# A nanobody interface with a Patescibacteria protein

The target is a protein from the Patescibacteria group, annotated as containing a Plasmodium falciparum erythrocyte membrane protein-1 N-terminal segment domain. The sequence used here may represent a single domain of it.

Target sequence: MSFFKNFLMKKLLKSKMKDIPEAEQEKMLNAIEKNPDFFQNIASEVQAKMKEGKDQMTATMEVMQKHQDELKKIMNN

The binder is a nanobody (VHH) of 123 residues, numbered sequentially along its chain.

Starting sequence: QVQLVETGGGLVQPGGSLRLSCTASGFTFSDYGMNWVRQAPGKGLEWLSRISKDGSTTKYADSVKGRFTISRDNAKNTLYLQMNSLQPDDTAVYFCARFDTIGDAAINAEPSWGQGTQVTVSS

Here is the predicted structure of the unmutated complex.
């Protein structure tokens, strides 16, 4: 993935994380940068649940809970 | 240690109102957006509402929009949910929750939940 795409993605994501402390924002950005396939799979599963009629927040809560152990590893590495 | 304690649940008749409170401790409450979530008997979790850390932005699930109002008092470390026009389908355990978000997506590596408060809407 080109540096430009990673920079643009980081800028967009940081603008959407205003409700958490900056240190936690940086931790999340690092996890996404290092594990793009994991987060792409998350996005695909969320999309599938939303097509079933679930709102986005409920869908992401369910999917993240399903993958909580791997997410903890990624966030703490 | 993060603690969230919900109060204000109870038995109410259809059309009635309740105000839920959630007292937070163990973290800097004003640094985080907060959420209300419910679980009806035999059902999964349903996200209801979110409020930004300074209270300036609120969002609601379609199922409660116009009937429920989320608010917060950062000086008291307290989150509120005013529930109006309650119907039997609103019967559930209601949870206060802290989980990180990116936009409208929950990121819950280490979410925090209260014990919940029961709301029962019955004639």
């Amino acid at each position: 993935m080109s540096f430009f795409k990673n920079f643009l993605m980081k800028k967009l994501l940081k603008s959407k994380m205003k409700d958490i402390p900056e240190a936690e924002q940086e931790k999340m950005l690092n996890a996404i940068e290092k594990n793009p396939d994991f987060f792409q799979n998350i996005a695909s599963e969320v999309q599938a649940k939303m097509k079933e009629g679930k709102d986005q927040m409920t869908a992401t809560m369910e999917v993240m809970q399903k993958h909580q152990d791997e997410l903890k590893k990624i966030m703490n590495n | 240690q993060v603690q969230l304690v919900e109060t204000g649940g109870g038995l109410v008749q259809p059309g009635g109102s309740l105000r839920l409170s959630c007292t937070a401790s163990g973290f800097t409450f004003s640094d985080y957006g907060m959420n209300w979530v419910r679980q009806a008997p035999g059902k999964g979790l349903e996200w209801l509402s979110r409020i930004s850390k300074d209270g300036s932005t609120t969002k609601y699930a379609d199922s409660v929009k116009g009937r429920f109002t989320i608010s917060r008092d950062n000086a008291k470390n307290t989150l509120y949910l005013q529930m109006n026009s309650l119907q039997p389908d609103d019967t559930a355990v209601y949870f206060c929750a802290r989980f990180d978000t990116i936009g409208d997506a929950a990121i819950n590596a280490e979410p925090s939940w209260g014990q919940g408060t029961q709301v029962t809407v019955s004639s």

The site on the target has two main parts. One is a loop from M17 to P21, flanked by helical residues that include K16, E24 and M28. The other is a methionine-rich helical stretch from Q56 to K72. All structures and effects on binding described here are computed by a model, and none is measured.

In the starting design, the binder's CDR1 and CDR2 loops meet the target loop, while framework residues V37, L45 and W47 rest against target M61. CDR3 spans both parts of the site. Each new design is made from, and compared with, the best design so far.

## CDR2, CDR3 and the methionine-rich helix

R50Y in the binder is expected to lower affinity for the target. The original CDR2 arginine forms a salt bridge with target D19, which a neutral tyrosine cannot reproduce. Loss of that pairing is one possible cause, but the variant cannot be placed reliably on the target, so its contacts are unknown. The starting design is retained.

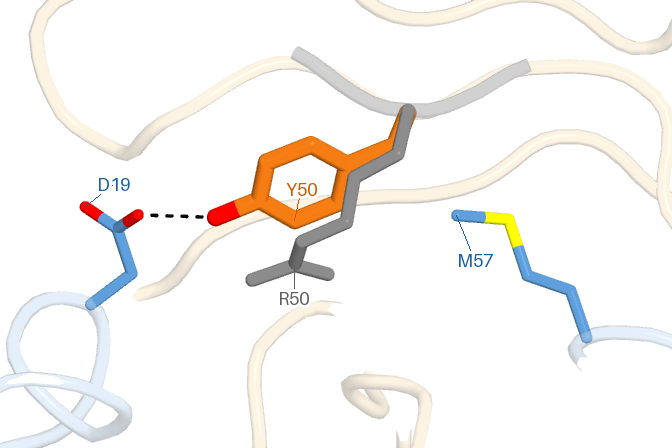
R50Y beside target D19 and M57, with the old side chain in gray, the new one in orange and target residues in blue. Dashes in these pictures mark polar contacts in a single prediction; the discussion ignores those that don't recur across predictions.

The predicted interaction between the target and the A105N variant benefits. In CDR3, alanine 105 only rests against target T60, whereas asparagine keeps that contact and adds a hydrogen bond to target Q56. Binder D104 also settles against Q56, although binder F99 leaves target M57. A short amide seems well suited to this polar patch of the helix, and A105N is carried forward.

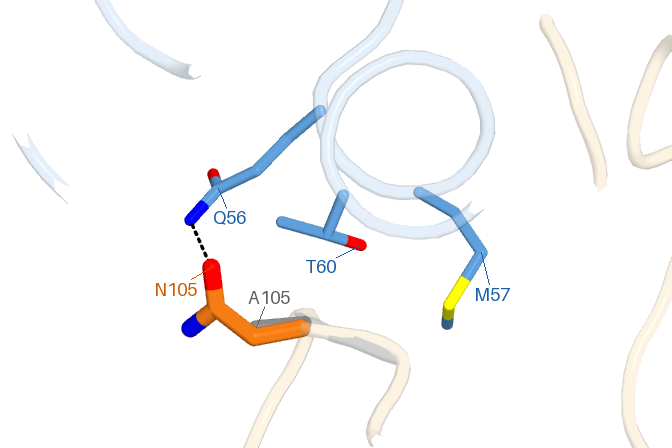
A105N with target Q56, M57 and T60.

There is reason to expect that S52P together with N105L makes binding to the target weaker. Serine and proline at CDR2 position 52 both merely graze target D19. Leucine 105 lies against target Q56 but cannot hydrogen bond through its side chain. Binder A106 also loses its backbone hydrogen bond to target T60 and its packing against M61, and binder T101 leaves target M57. These changes point toward position 105, though the replacements are not separated, and neither is kept.

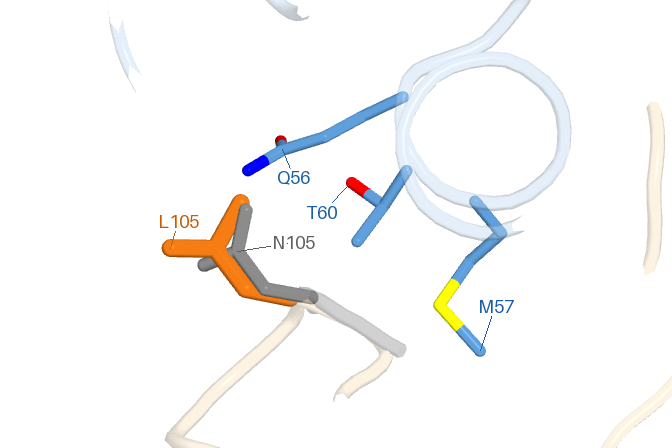
N105L with target Q56, M57 and T60.

The modelled effect of N105G with N108I on binding is detrimental. Glycine gives up the hydrogen bond to target Q56, and isoleucine 108 only brushes target M28 and L71, whereas asparagine sits against target M64. Among other shifts, binder I102 exchanges target M28 for L13, and the backbone bond from binder A106 to target T60 disappears. Either replacement could be responsible, and both are dropped.

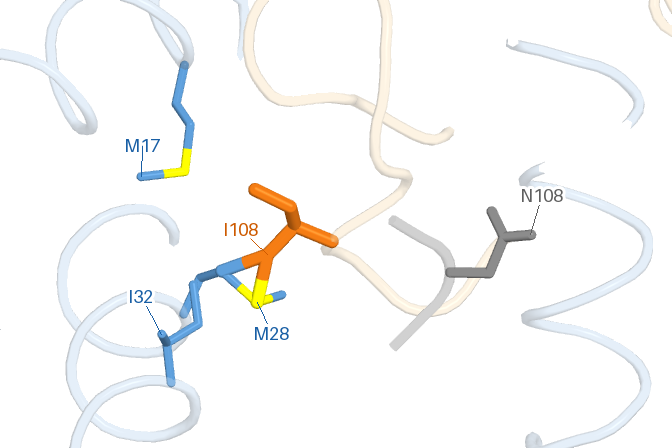
N108I with target M17, M28 and I32, the old binder superimposed on the new pose.

For the variant with N105G alone, the interface with the target is predicted to bind worse. Glycine makes only marginal contact with the helix, and binder A106 again loses its backbone bond to target T60. Since leucine and glycine both coincide with that loss, asparagine may position the neighbouring backbone as well as bonding to target Q56. N105 stays, and the separate effect of N108I remains unknown.

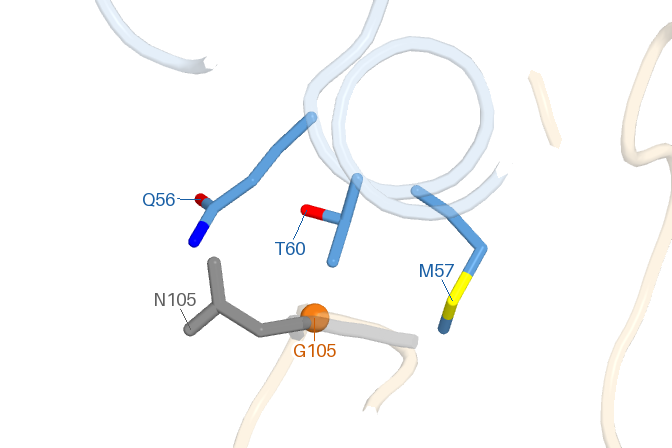
N105G with target Q56, M57 and T60.

Per the model, binding after N108D moves upward relative to the best design so far. The aspartate itself does little at the interface, giving up the packing against target M64 and only skimming L71. Its neighbour, binder A109, gains a backbone hydrogen bond to target Q68 and contact with target K72. The benefit therefore appears indirect, perhaps arising from how this end of CDR3 sits. N108D is carried forward alongside A105N.

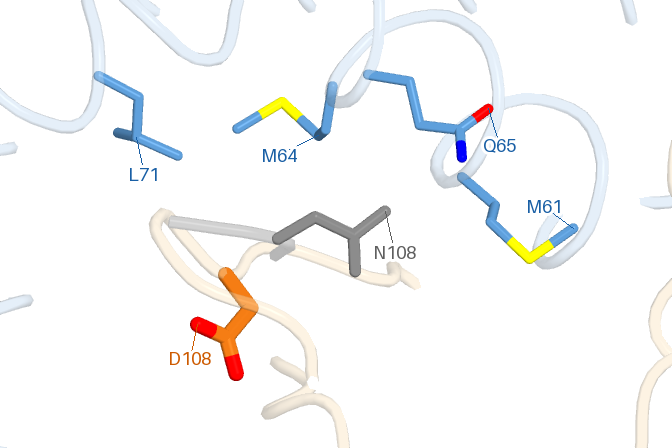
N108D with target M61, M64, Q65 and L71.

## CDR3 across the site, and the contacts around target D19

A106R in the binder is expected to lower affinity for the target sharply. Alanine fits against target T60 and M61, with its backbone bonded to T60. Arginine instead bonds to the backbone of target M61 and lies along M61 and M64, while binder I102 gains target K16 and loses M28. A long, charged side chain probably cannot occupy this close-fitting position without displacing the loop. Alanine is retained.

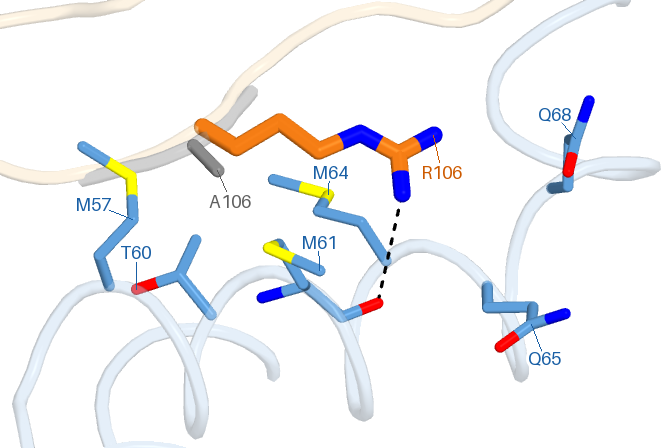
A106R with target M57, T60, M61, M64, Q65 and Q68.

The computed interaction between the target and the variant carrying R50H and G103Q suffers greatly. Histidine 50 scarcely reaches target D19, so the salt bridge is lost. Glutamine 103 preserves glycine's backbone-to-backbone hydrogen bond with target K16 and adds further bonding and packing there. However, binder N105 and A106 both lose interactions with target T60, and binder I102 leaves target M28. Local gains may thus come at a cost along the loop, though the blame cannot be divided. Neither replacement is kept.

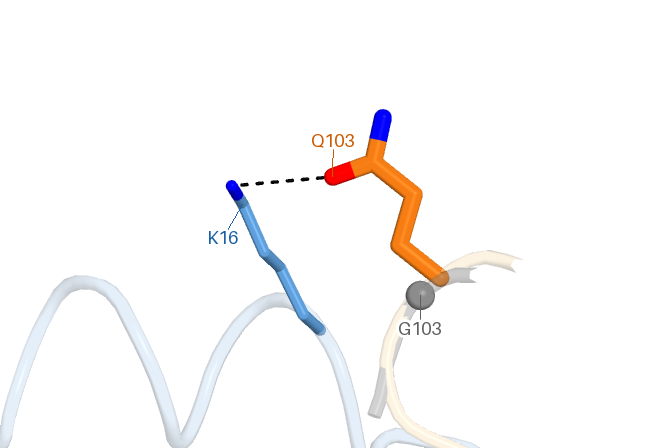
G103Q with target K16.

There is reason to expect that G103W makes binding to the target much weaker. Tryptophan lies against target L13 and K16, but the backbone bond to K16 is gone. Binder T101, I102 and D104 also lose contact with target M57, M28 and Q56, respectively. Glycine, which stays, plausibly permits a close approach or a backbone shape that larger residues disturb.

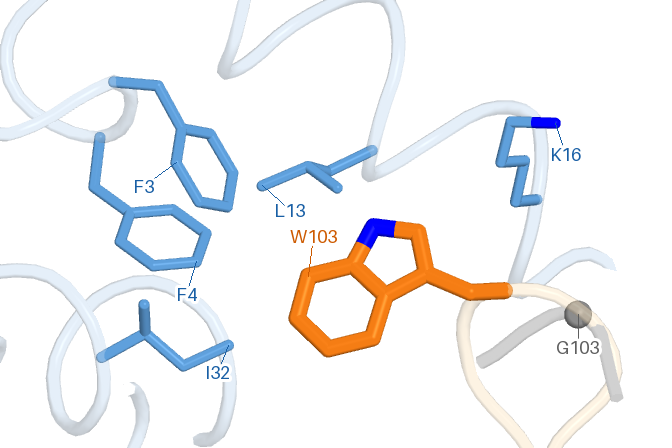
G103W with target F3, F4, L13, K16 and I32.

The predicted effect of A109F on binding is strongly detrimental. Alanine contacts target L71, K72 and M75 while its backbone bonds to Q68. Phenylalanine reaches a hydrophobic group of target residues, M28, F39, L71 and M75, but forfeits the Q68 bond and the K72 contact. Binder I102 also loses target M28. The ring suits its new neighbours chemically, yet its bulk probably unseats the loop, and it is not kept.

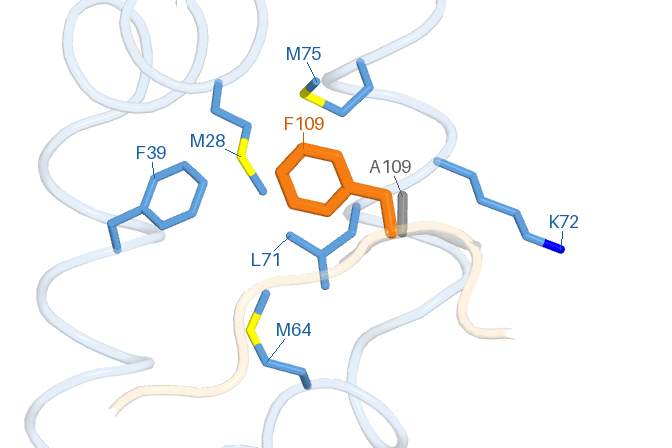
A109F with target M28, F39, M64, L71, K72 and M75.

For the S52L variant, the modelled interface binds about as well as before. Leucine rests against target D19, which serine hardly reaches. A hydrocarbon side chain offers a carboxylate neither a charge partner nor a hydrogen bond, which may explain why the added contact brings no clear gain. Serine is retained.

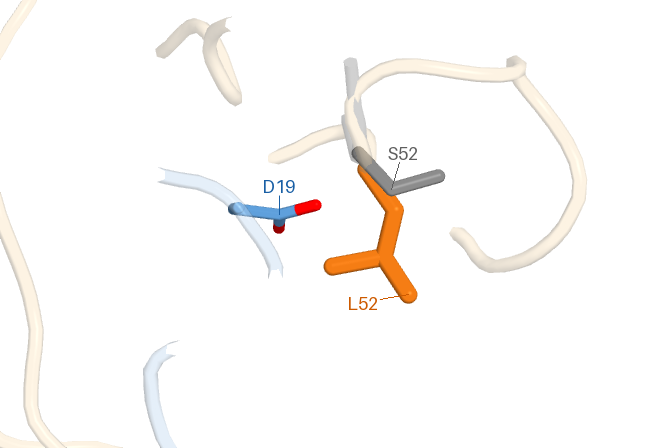
S52L with target D19.

Per the model, binding after G33I with I102L moves steeply downward. In the best design so far, G33 in CDR1 forms a backbone-to-backbone hydrogen bond with target D19, and binder I102 lies against target M17 and M28. The variant has no dependable predicted placement, so its contacts cannot explain the result. A side chain at position 33 might obstruct the backbone pairing, but the altered branching at 102 could also matter. Both replacements are discarded.

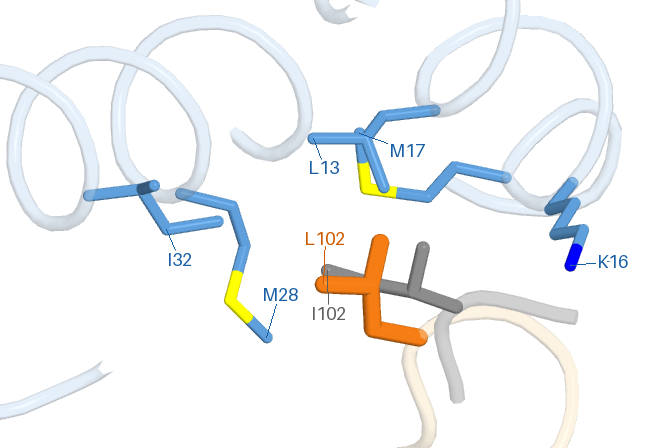
I102L with target L13, K16, M17, M28 and I32.

G33N combined with I102W in the binder is expected to lower affinity for the target greatly. Again the complex is too uncertain to show what becomes of the bond to target D19 or the packing against target M17 and M28. Both paired designs remove the glycine, but both also alter the isoleucine, so neither position is shown to be the cause. G33 and I102 remain.

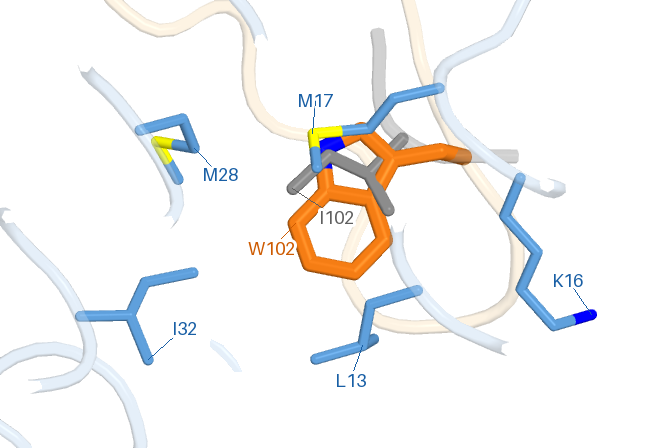
I102W with target L13, K16, M17, M28 and I32.

## The surfaces around target T60 and E24

The predicted interaction between the target and the A106S variant suffers. Serine keeps the backbone bond to target T60 and the packing against T60 and M61, so the contacts do not account for the decline. One possibility is that a hydroxyl is costly to bury beside a methionine. The replacement is not kept.

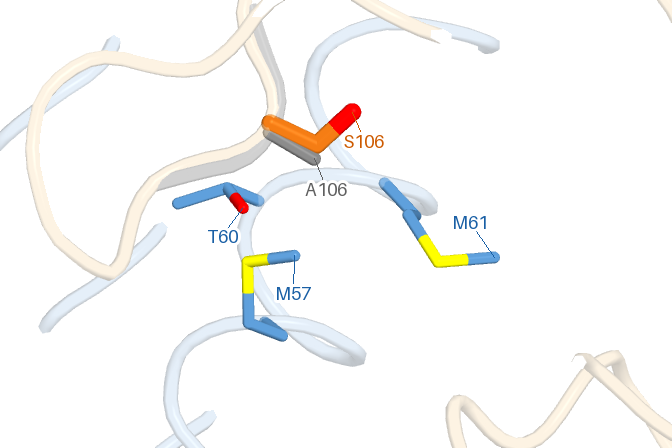
A106S with target M57, T60 and M61.

There is reason to expect that D100L makes binding neither clearly stronger nor weaker. The CDR3 aspartate contacts target I20 but places its negative charge near target E24. Leucine removes that repulsion and lies against target I20, E24 and M28, while binder T101 loses target M57. The gains and the loss may roughly cancel, and leucine offers E24 no compensating charge. Aspartate is retained.

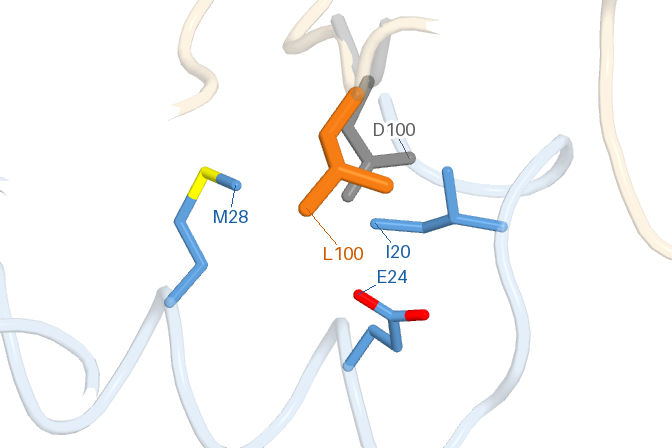
D100L with target I20, E24 and M28.

The computed effect of D31E on binding is essentially neutral. Either acidic residue at this CDR1 position only grazes target D19, I20 and P21, suggesting a peripheral role. Binder I102 gains contact with target K16 without evident benefit, and the best design so far is unchanged.

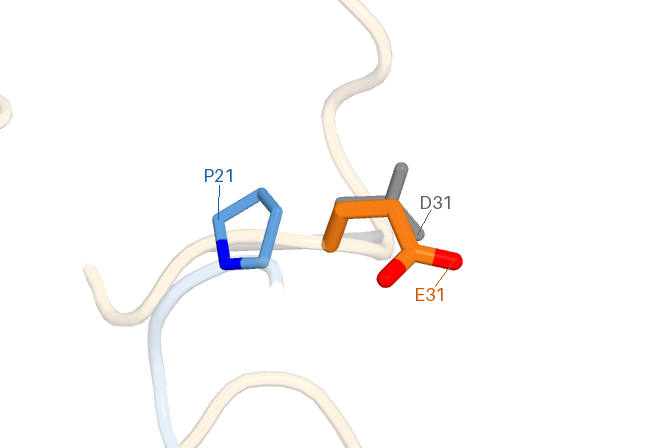
D31E with target P21.

For the variant carrying D100R and A106V, the interface with the target is predicted to bind better. Arginine 100 turns the repulsion with target E24 into a salt bridge and lies against target I20 and M28. Valine 106 preserves alanine's backbone bond and packing while also reaching target M57. Both changes are chemically plausible contributors, and neither can be credited alone. Binder T101 loses target M57, and binder R50 loses its salt bridge with target D19, so that bridge appears dispensable in this setting. Both replacements are carried forward.

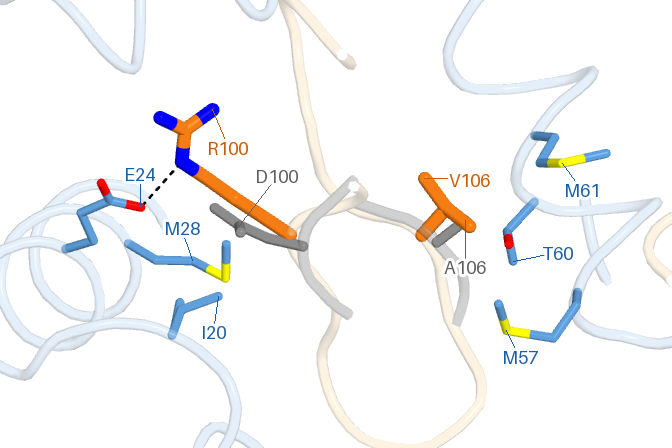
D100R and A106V with target I20, E24, M28, M57, T60 and M61.

Per the model, binding after R100P moves far downward. Proline still contacts target I20 and M28 but cannot form the salt bridge with E24. Further along CDR3, I102 leaves target M28, N105 leaves target T60, and V106 loses its backbone bond to T60. Both the missing charge and proline's constrained backbone may contribute, and a new contact between binder A109 and target M75 does not compensate. Arginine stays.

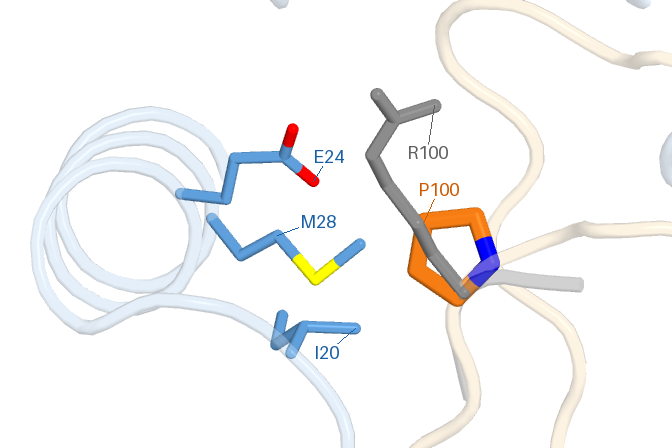
R100P with target I20, E24 and M28.

## The interface as a whole

The best design overall carries D100R, A105N, A106V and N108D. It is predicted to bind far better than the starting design, and its interface is modelled with confidence.

Final sequence: QVQLVETGGGLVQPGGSLRLSCTASGFTFSDYGMNWVRQAPGKGLEWLSRISKDGSTTKYADSVKGRFTISRDNAKNTLYLQMNSLQPDDTAVYFCARFRTIGDNVIDAEPSWGQGTQVTVSS

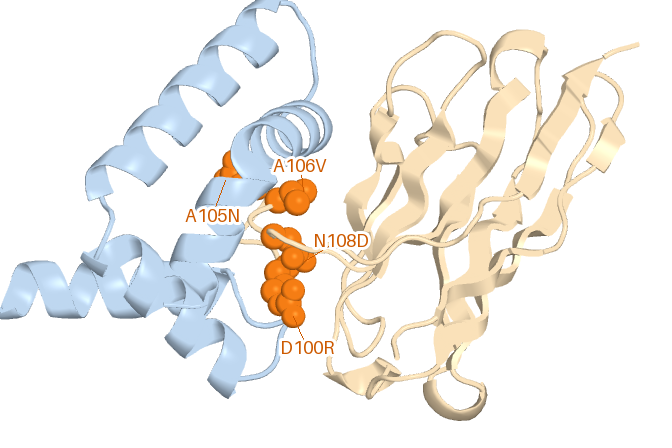
The whole final complex, with the target in pale blue, the binder in pale orange and side chains that differ from the start as orange spheres.

The predictions favor a binder that covers the target's methionines with hydrophobic side chains. Binder V37, L45, W47, F99 and V106 cover target M57 and M61, while binder I102 and I107 between them meet target M17, M28 and M64. Position 106 appears to suit a compact nonpolar residue, alanine or valine, over serine or arginine.

Around this core, the predictions favor matched polar partners: asparagine at 105 for target Q56 and, in company with V106, arginine at 100 for target E24. Binder Y32 also hydrogen bonds to E24, and binder E110 forms a salt bridge with target K72. Aspartate is favored at 108 despite little direct contact, and arginine remains the best-supported choice at 50 even without its salt bridge.

Finally, the predictions favor preserving the backbone hydrogen bonds from binder G33, G103, V106 and A109 to target D19, K16, T60 and Q68, respectively. They argue against bulk at 103 or 109, proline at 100, removal of the amide at 105, and changing G33 and I102 together. Against this target, extra side-chain contact is not expected to help when it costs the loop its backbone bonds.